# Tuning a nanobody against a FimD/PapC C-terminal domain

The starting design is a nanobody that rests all three CDR loops and part of its framework against the target, a FimD/PapC C-terminal domain-containing protein from Gammaproteobacteria.

Target sequence: MKFETDQRRPFQLRAQRADGAPLPFGAEVKDENDRSVGFVGQASVLYLRAEQPPTALTVQLRDGRCHIAKPTLALDASPGVCR

Starting nanobody: QVQLQESGGGLVQAGGSLRLSCAASGSISSFSFVGWYRQAPGKEREFVAGIPFGVITDYADSVKGRFTISRDNAKNTVYLQMNSLKPEDTAVYYCAVLGSNSFGNLGTLSGPGAYWGQGTQVTVSS

A model of the two together, with the target as the first chain:
Amino acid sequence: MKFETDQRRPFQLRAQRADGAPLPFGAEVKDENDRSVGFVGQASVLYLRAEQPPTALTVQLRDGRCHIAKPTLALDASPGVCR
Amino acid sequence: QVQLQESGGGLVQAGGSLRLSCAASGSISSFSFVGWYRQAPGKEREFVAGIPFGVITDYADSVKGRFTISRDNAKNTVYLQMNSLKPEDTAVYYCAVLGSNSFGNLGTLSGPGAYWGQGTQVTVSS
Repeated sequence: MKFETDQRRPFQLRAQRADGAPLPFGAEVKDENDRSVGFVGQASVLYLRAEQPPTALTVQLRDGRCHIAKPTLALDASPGVCR
Repeated sequence: QVQLQESGGGLVQAGGSLRLSCAASGSISSFSFVGWYRQAPGKEREFVAGIPFGVITDYADSVKGRFTISRDNAKNTVYLQMNSLKPEDTAVYYCAVLGSNSFGNLGTLSGPGAYWGQGTQVTVSS
């Protein structure tokens, strides 16, 4: 077995729930085509990898999901709001 | 199917260091996540350190600055360097992975694409 090089592009952003709370650590993140593109890490930083910049994100929560429309994929931008 | 084997655990005095190793084998050619979790007696298993997508490192607050996760692609192995160990670090440490197309919650790391090692005991004496 060998590790393959991931050829998808990396993206990161800060995000929060609509009430300002952090997203739950470990939650799966999907793009606008329902493809898994990443995870919620510590401090509500989303770690993403995708062939193209996602235009929308859906965070999978224990009891549902929330959406981030038109995310700015940069750590120094205002946090994305997951509604 | 992936098989994971941890090694490097043991007994160490507080302030000491250990390096854990996790050798991976099996049919999965890549991982979307590889990481270390630990479980102390009577407590829930908790995230320690991880490498989402093989290049980004993330750490639990309780170990930041003391633990370093790394990988050696040539050896198909992931390491956890643990420095400045405290009695509170005493636990069974597990290596875990998610396959490239398998996703679940990283906090629980469950589901058909999640694989766990057998665990290695780390005991830090005062």

Numbering is sequential along each chain, with no antibody scheme. CDR1 meets the target's N-terminus, CDR2 covers target Gly38, Phe39, Gln42 and Tyr47 to Arg49, and CDR3 reaches target Gly26 and Ser36.

All complexes here are computer models, so every binding outcome is predicted rather than measured. Substitutions are made in the baseline, the best nanobody so far.

## 1. What do Gly26Leu and Ile56Val do together?

Predicted binding is about the same, so the baseline stays. In CDR1, Leu26 reaches target Phe3, where glycine only grazed Met1. In CDR2, the shorter Val56 still touches target Tyr47. The pose shifts and the binder's Phe53 backbone gains a hydrogen bond to target Arg49, without net benefit.

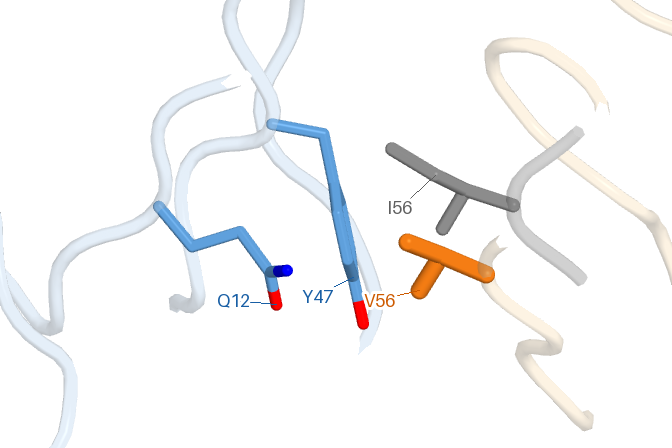
Ile56Val near target Gln12 and Tyr47, with the old side chain gray, the new one orange and target residues blue. These views use one predicted model apiece and draw its polar contacts as dashes; the text goes by what most predictions agree on, which may be fewer bonds.

## 2. How does the nanobody respond to Ser29Lys and Asn105Thr?

It is predicted to bind worse, and the pair is dropped. CDR1's Ser29 skims the target's N-terminus, while CDR3's Asn105 rests against target Gly26. The variant cannot be placed reliably, so its contacts cannot show which substitution is responsible.

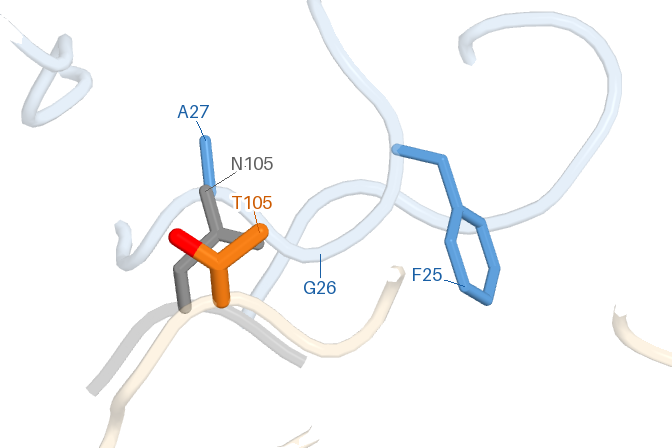
Asn105Thr beside target Phe25, Gly26 and Ala27.

## 3. What follows from Phe53Gln with Gly107Tyr?

The predicted effect is negative, and no dependable pose emerges. CDR2's Phe53 lies against target Gly38, Phe39, Leu48 and Arg49, a patch that polar glutamine may cover poorly. CDR3's Gly107 brushes target Phe25 and Gly26, where tyrosine might be crowded. Either could explain the loss, and neither is kept.

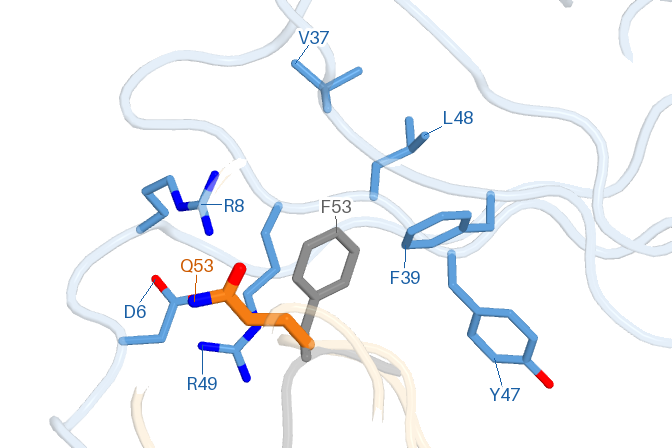
Phe53Gln laid onto the earlier pose, near target Phe39, Leu48 and Arg49.

## 4. What happens with Ser29Tyr and Leu106Gln?

This design is expected to be a weaker binder and is set aside, its pose uncertain. Ser29 is peripheral, but CDR3's Leu106 contacts target Gly26 and Phe39 and shares a backbone hydrogen bond with Gly26. Losing its nonpolar side chain is a plausible cause, though Tyr29 may contribute.

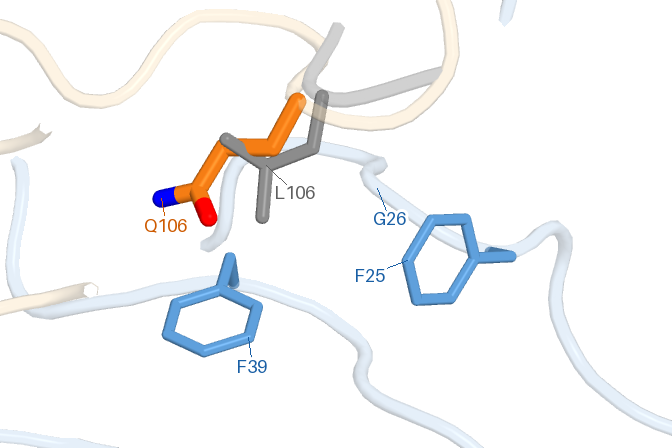
Leu106Gln with target Phe25, Gly26 and Phe39.

## 5. Does Phe103Arg make a difference?

Little change in affinity is expected, and the baseline stands. The CDR3 ring leans on target Ser36, whereas arginine only grazes target Glu28 despite their opposite charges. A new backbone hydrogen bond between binder Phe31 and target Glu4 may compensate.

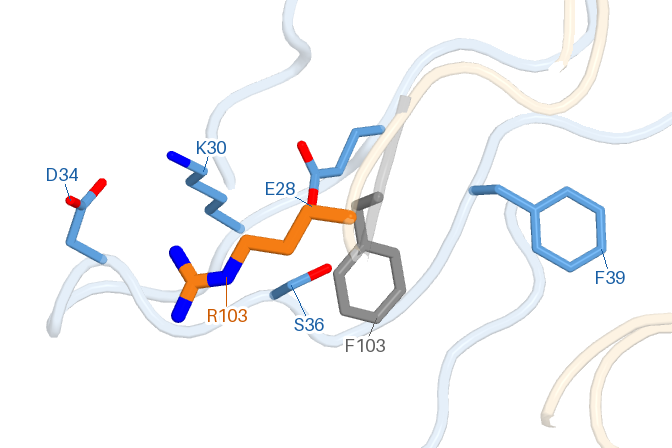
Phe103Arg near target Glu28, Ser36 and Phe39.

## 6. What comes of Phe31Ala?

The predicted effect is neutral, and Phe31 stays. Alanine gives up this CDR1 ring's contacts with target Met1 and Phe3. The nanobody resettles, bringing its Val2 against target Met1 and its Ile56 against target Gln12, which may offset the loss.

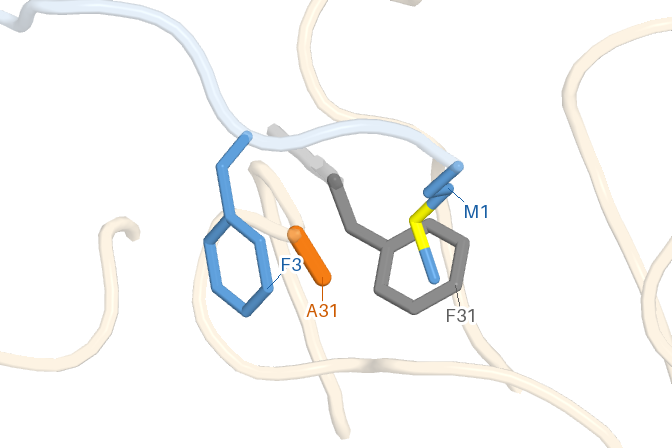
Phe31Ala beside target Met1 and Phe3.

## 7. How does Pro52Tyr affect binding?

It is predicted to improve binding greatly and enters the baseline. Proline at this CDR2 position makes no lasting target contact, while tyrosine reaches target Gly41 and Tyr47. The binder's framework Phe47 also gains target Gln42. The large ring probably fills space that proline leaves empty, although freeing the loop backbone could help too.

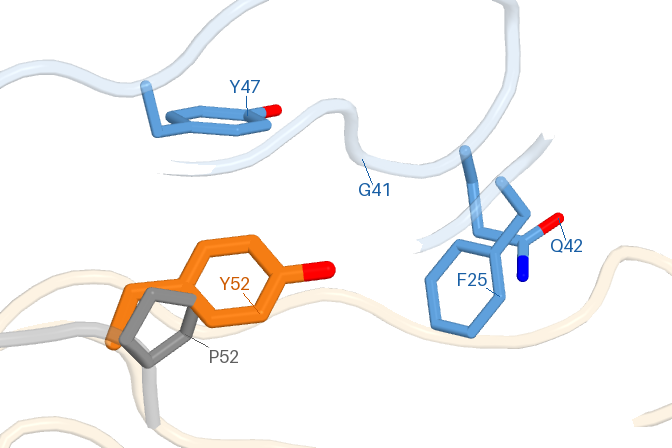
Pro52Tyr among target Phe25, Gly41, Gln42 and Tyr47.

## 8. What does Ser30Asn change?

Predicted binding holds level, so serine remains. Ser30, in CDR1, only skims target Lys2, and asparagine finds no steady partner. Neither small polar side chain seems to contribute much at this edge.

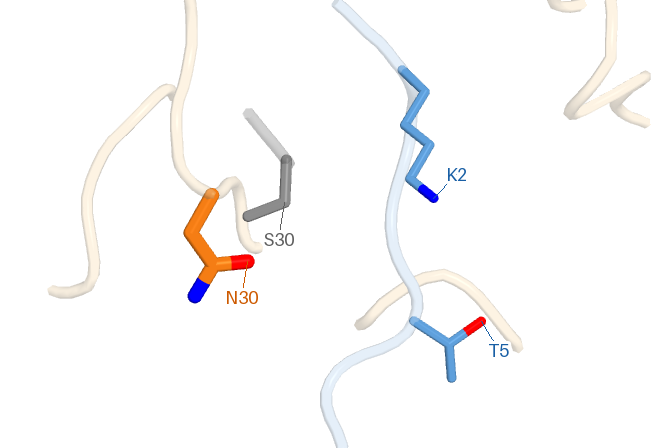
Ser30Asn near target Lys2 and Thr5.

## 9. What is the effect of Leu106Ser?

It is expected to reduce affinity sharply and is discarded. Leucine nestles among target Phe25, Gly26 and Phe39, while serine merely brushes Pro24. The pose shifts, and the backbone hydrogen bond to target Gly26 disappears, as does the bond from binder Asp58 to target Gln42. A hydrophobic side chain here appears to anchor CDR3 against the two target rings.

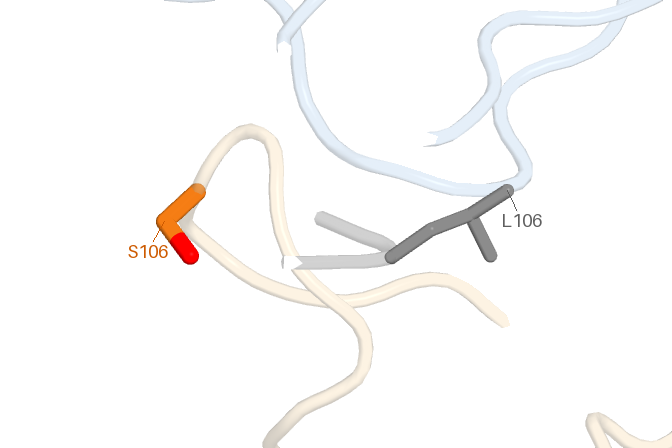
Leu106Ser, with the old binder laid onto the new pose and no target residue close enough to draw.

## 10. How does Tyr52Ser fare?

It is predicted to bind far worse, so tyrosine stays. The variant has no trustworthy pose, but serine is presumably too short to replace the ring's contacts with target Gly41 and Tyr47. This suggests that design 7 benefits from tyrosine itself, beyond the removal of proline.

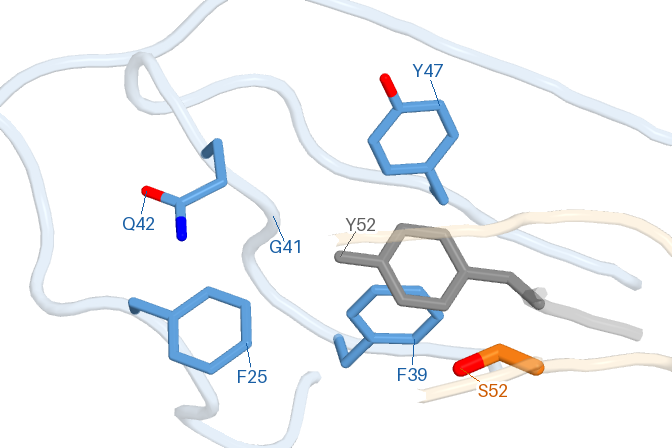
Tyr52Ser with target Phe39, Gly41 and Tyr47.

## 11. What does Asn105Trp bring?

Its predicted effect is negative, and it is not kept. Asparagine lightly touches target Phe25 to Ala27, whereas tryptophan spreads over target Ala27, Gln60, Leu61 and Arg62. These contacts do not explain the decline, but they show that covering more surface need not help.

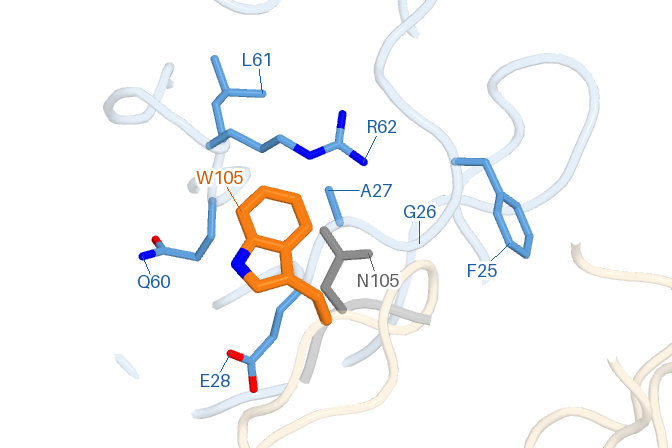
Asn105Trp near target Ala27, Gln60, Leu61 and Arg62.

## 12. Where does Ile56Tyr lead?

This design is expected to be a much stronger binder and becomes the baseline. Isoleucine contacts only target Tyr47, and tyrosine adds Pro10 and Gln12. The pose shifts, shedding some contacts but bringing binder Asp58 against target Tyr47 and binder Phe103 against target Val37 and Gly38. Tyrosine seems to bridge two target strands in a way that neither isoleucine nor valine does.

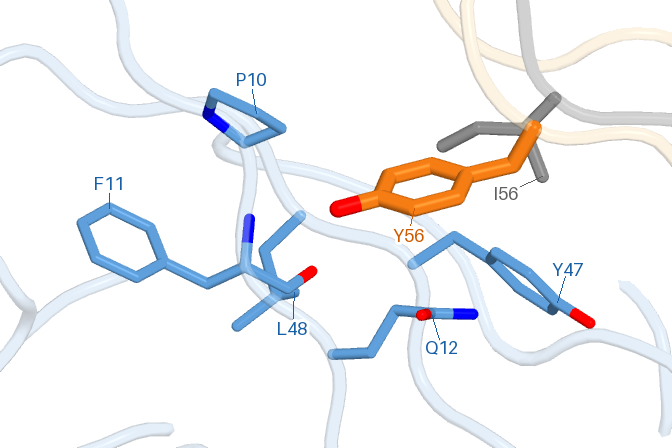
Ile56Tyr with target Pro10, Gln12 and Tyr47.

## 13. Does Asn105Asp alter the picture?

Expected affinity is essentially unchanged, and the baseline holds. Aspartate trades asparagine's faint contacts around target Gly26 for a salt bridge with target Arg62. The cost of stripping water from both charges may cancel the attraction.

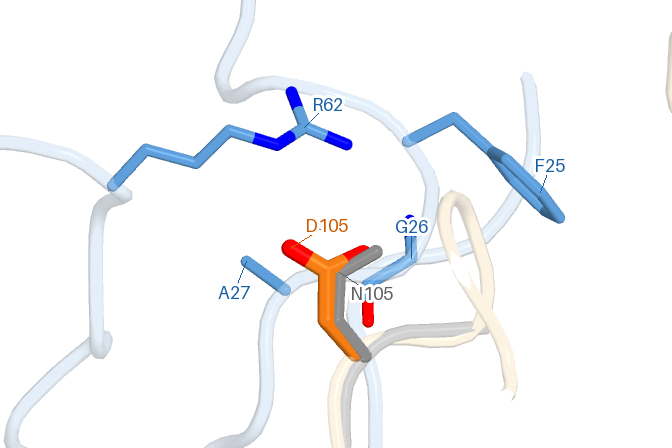
Asn105Asp near target Gly26 and Arg62.

## 14. What about Ser100Glu with Phe103Thr?

The pair is predicted to bind about as well and is not adopted. In CDR3, Glu100 turns serine's glancing contact with target Arg8 into a salt bridge. Thr103 keeps target Glu28 and Ser36 but loses Val37, Gly38 and Phe39. A gain and a loss may balance, or both may be small.

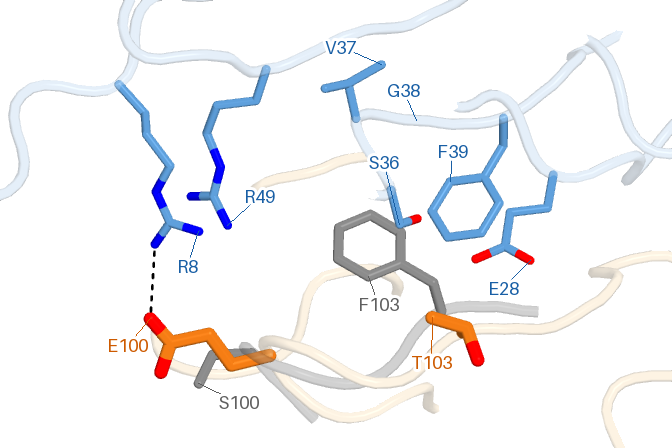
Phe103Thr and Ser100Glu with target Arg8, Glu28, Ser36 and Phe39.

## 15. How do Ser32Ile and Gly104Thr play out?

Together they are expected to enhance affinity, and both join the baseline. CDR1's Ile32 presses against target Phe39, which serine scarcely reached. CDR3's Thr104, like glycine, only skims target Gly26, Glu28 and Phe39. Binder Asp58 gains a hydrogen bond to target Tyr47. Added hydrophobic contact or a stiffer loop could be responsible, so neither substitution earns sole credit.

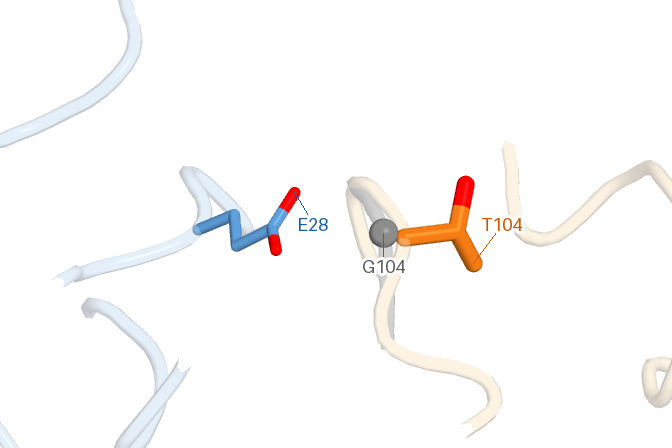
Gly104Thr beside target Glu28.

## 16. What results from Tyr52Pro and Asn105Ser?

They are predicted to impair binding severely and are rejected. Proline retains target Tyr47 but loses tyrosine's contact with Phe39, while Ser105 loosens the contact with target Gly26. Designs 7 and 10 point toward the missing ring, although serine may share the blame.

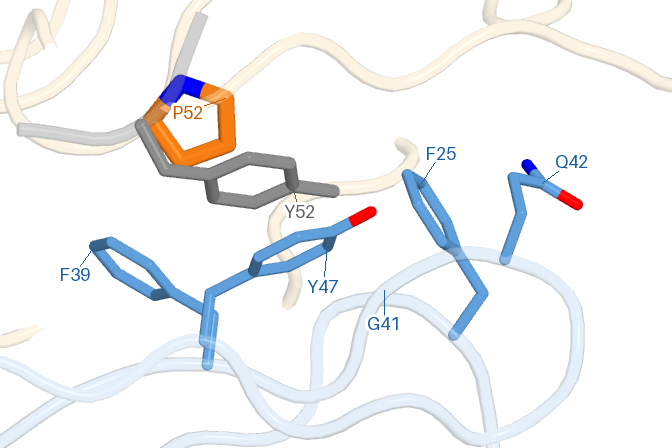
Tyr52Pro near target Phe39, Gly41 and Tyr47.

## 17. How does Phe103Ile compare?

It is expected to be a weaker binder, so phenylalanine stays. Isoleucine holds target Glu28 and Ser36 but misses Val37, Gly38 and Phe39. The ring's reach probably matters in this pose. Arginine was tolerated before the ring made those contacts, and threonine came with a possibly compensating salt bridge.

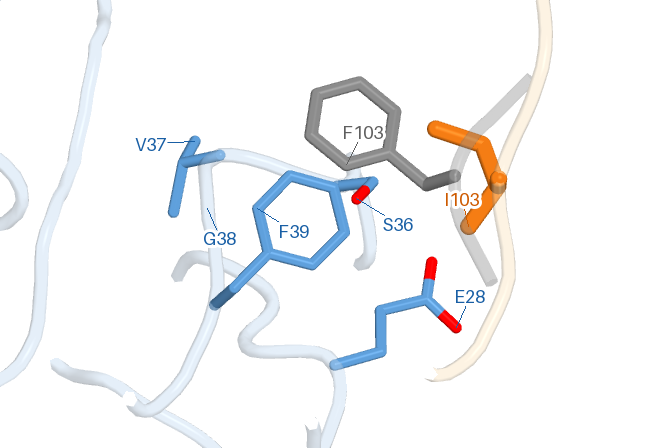
Phe103Ile with target Glu28 and Ser36 through Phe39.

## 18. What do Val55Glu and Asn105Ser do?

The predicted effect is strongly negative, and neither is kept. CDR2's Val55 rests on target Pro10, whereas glutamate forms a salt bridge with target Arg49. Ser105 again eases off target Gly26. Hydrogen bonds from binder Tyr56 to target Phe11 and from binder Asp58 to target Tyr47 vanish. Disturbing CDR2 may be costly, but Asn105Ser, never tried alone, also accompanies the drop in design 16.

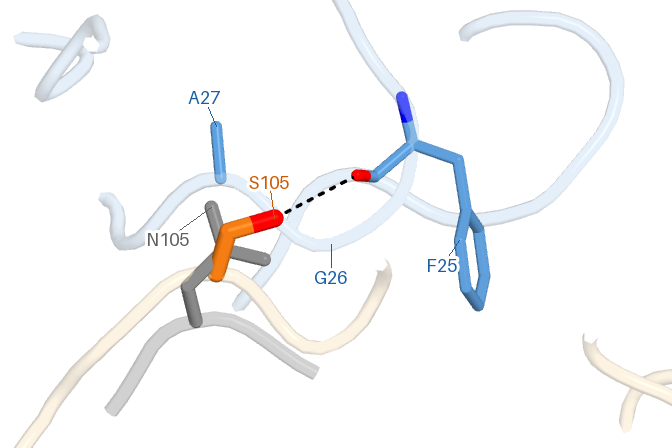
Asn105Ser beside target Phe25, Gly26 and Ala27.

## Which design comes out ahead?

Design 15, carrying Ser32Ile, Pro52Tyr, Ile56Tyr and Gly104Thr, is predicted to bind far better than the start, with a confidently modeled interface.

Its sequence: QVQLQESGGGLVQAGGSLRLSCAASGSISSFIFVGWYRQAPGKEREFVAGIYFGVYTDYADSVKGRFTISRDNAKNTVYLQMNSLKPEDTAVYYCAVLGSNSFTNLGTLSGPGAYWGQGTQVTVSS

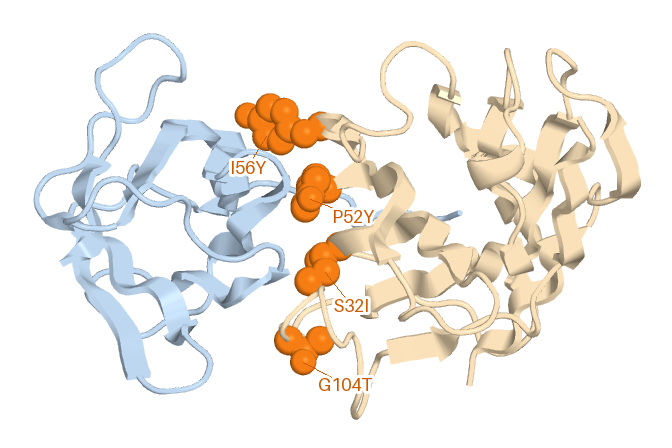
The whole final complex, with the target pale blue, the binder pale orange and side chains that differ from the start as orange spheres.

## What does this target want from a binder?

The predictions favor aromatic and hydrophobic coverage around target Phe25, Phe39 and Tyr47. The clearest preferences in the binder are tyrosine at 52 against target Tyr47, tyrosine at 56 extending to target Pro10 and Gln12, and leucine at 106 with its backbone bonded to target Gly26. Phenylalanine at 103 suits the stretch from target Ser36 to Phe39. Binder Phe53, Val55, Ile32 and Thr104 look worth keeping, though their support comes from paired substitutions.

The models argue against serine at binder positions 52 and 106, proline at 52 and tryptophan at 105. No design that adds a salt bridge improves predicted binding, so nonpolar fit over the central patch looks more promising than extra charge around it.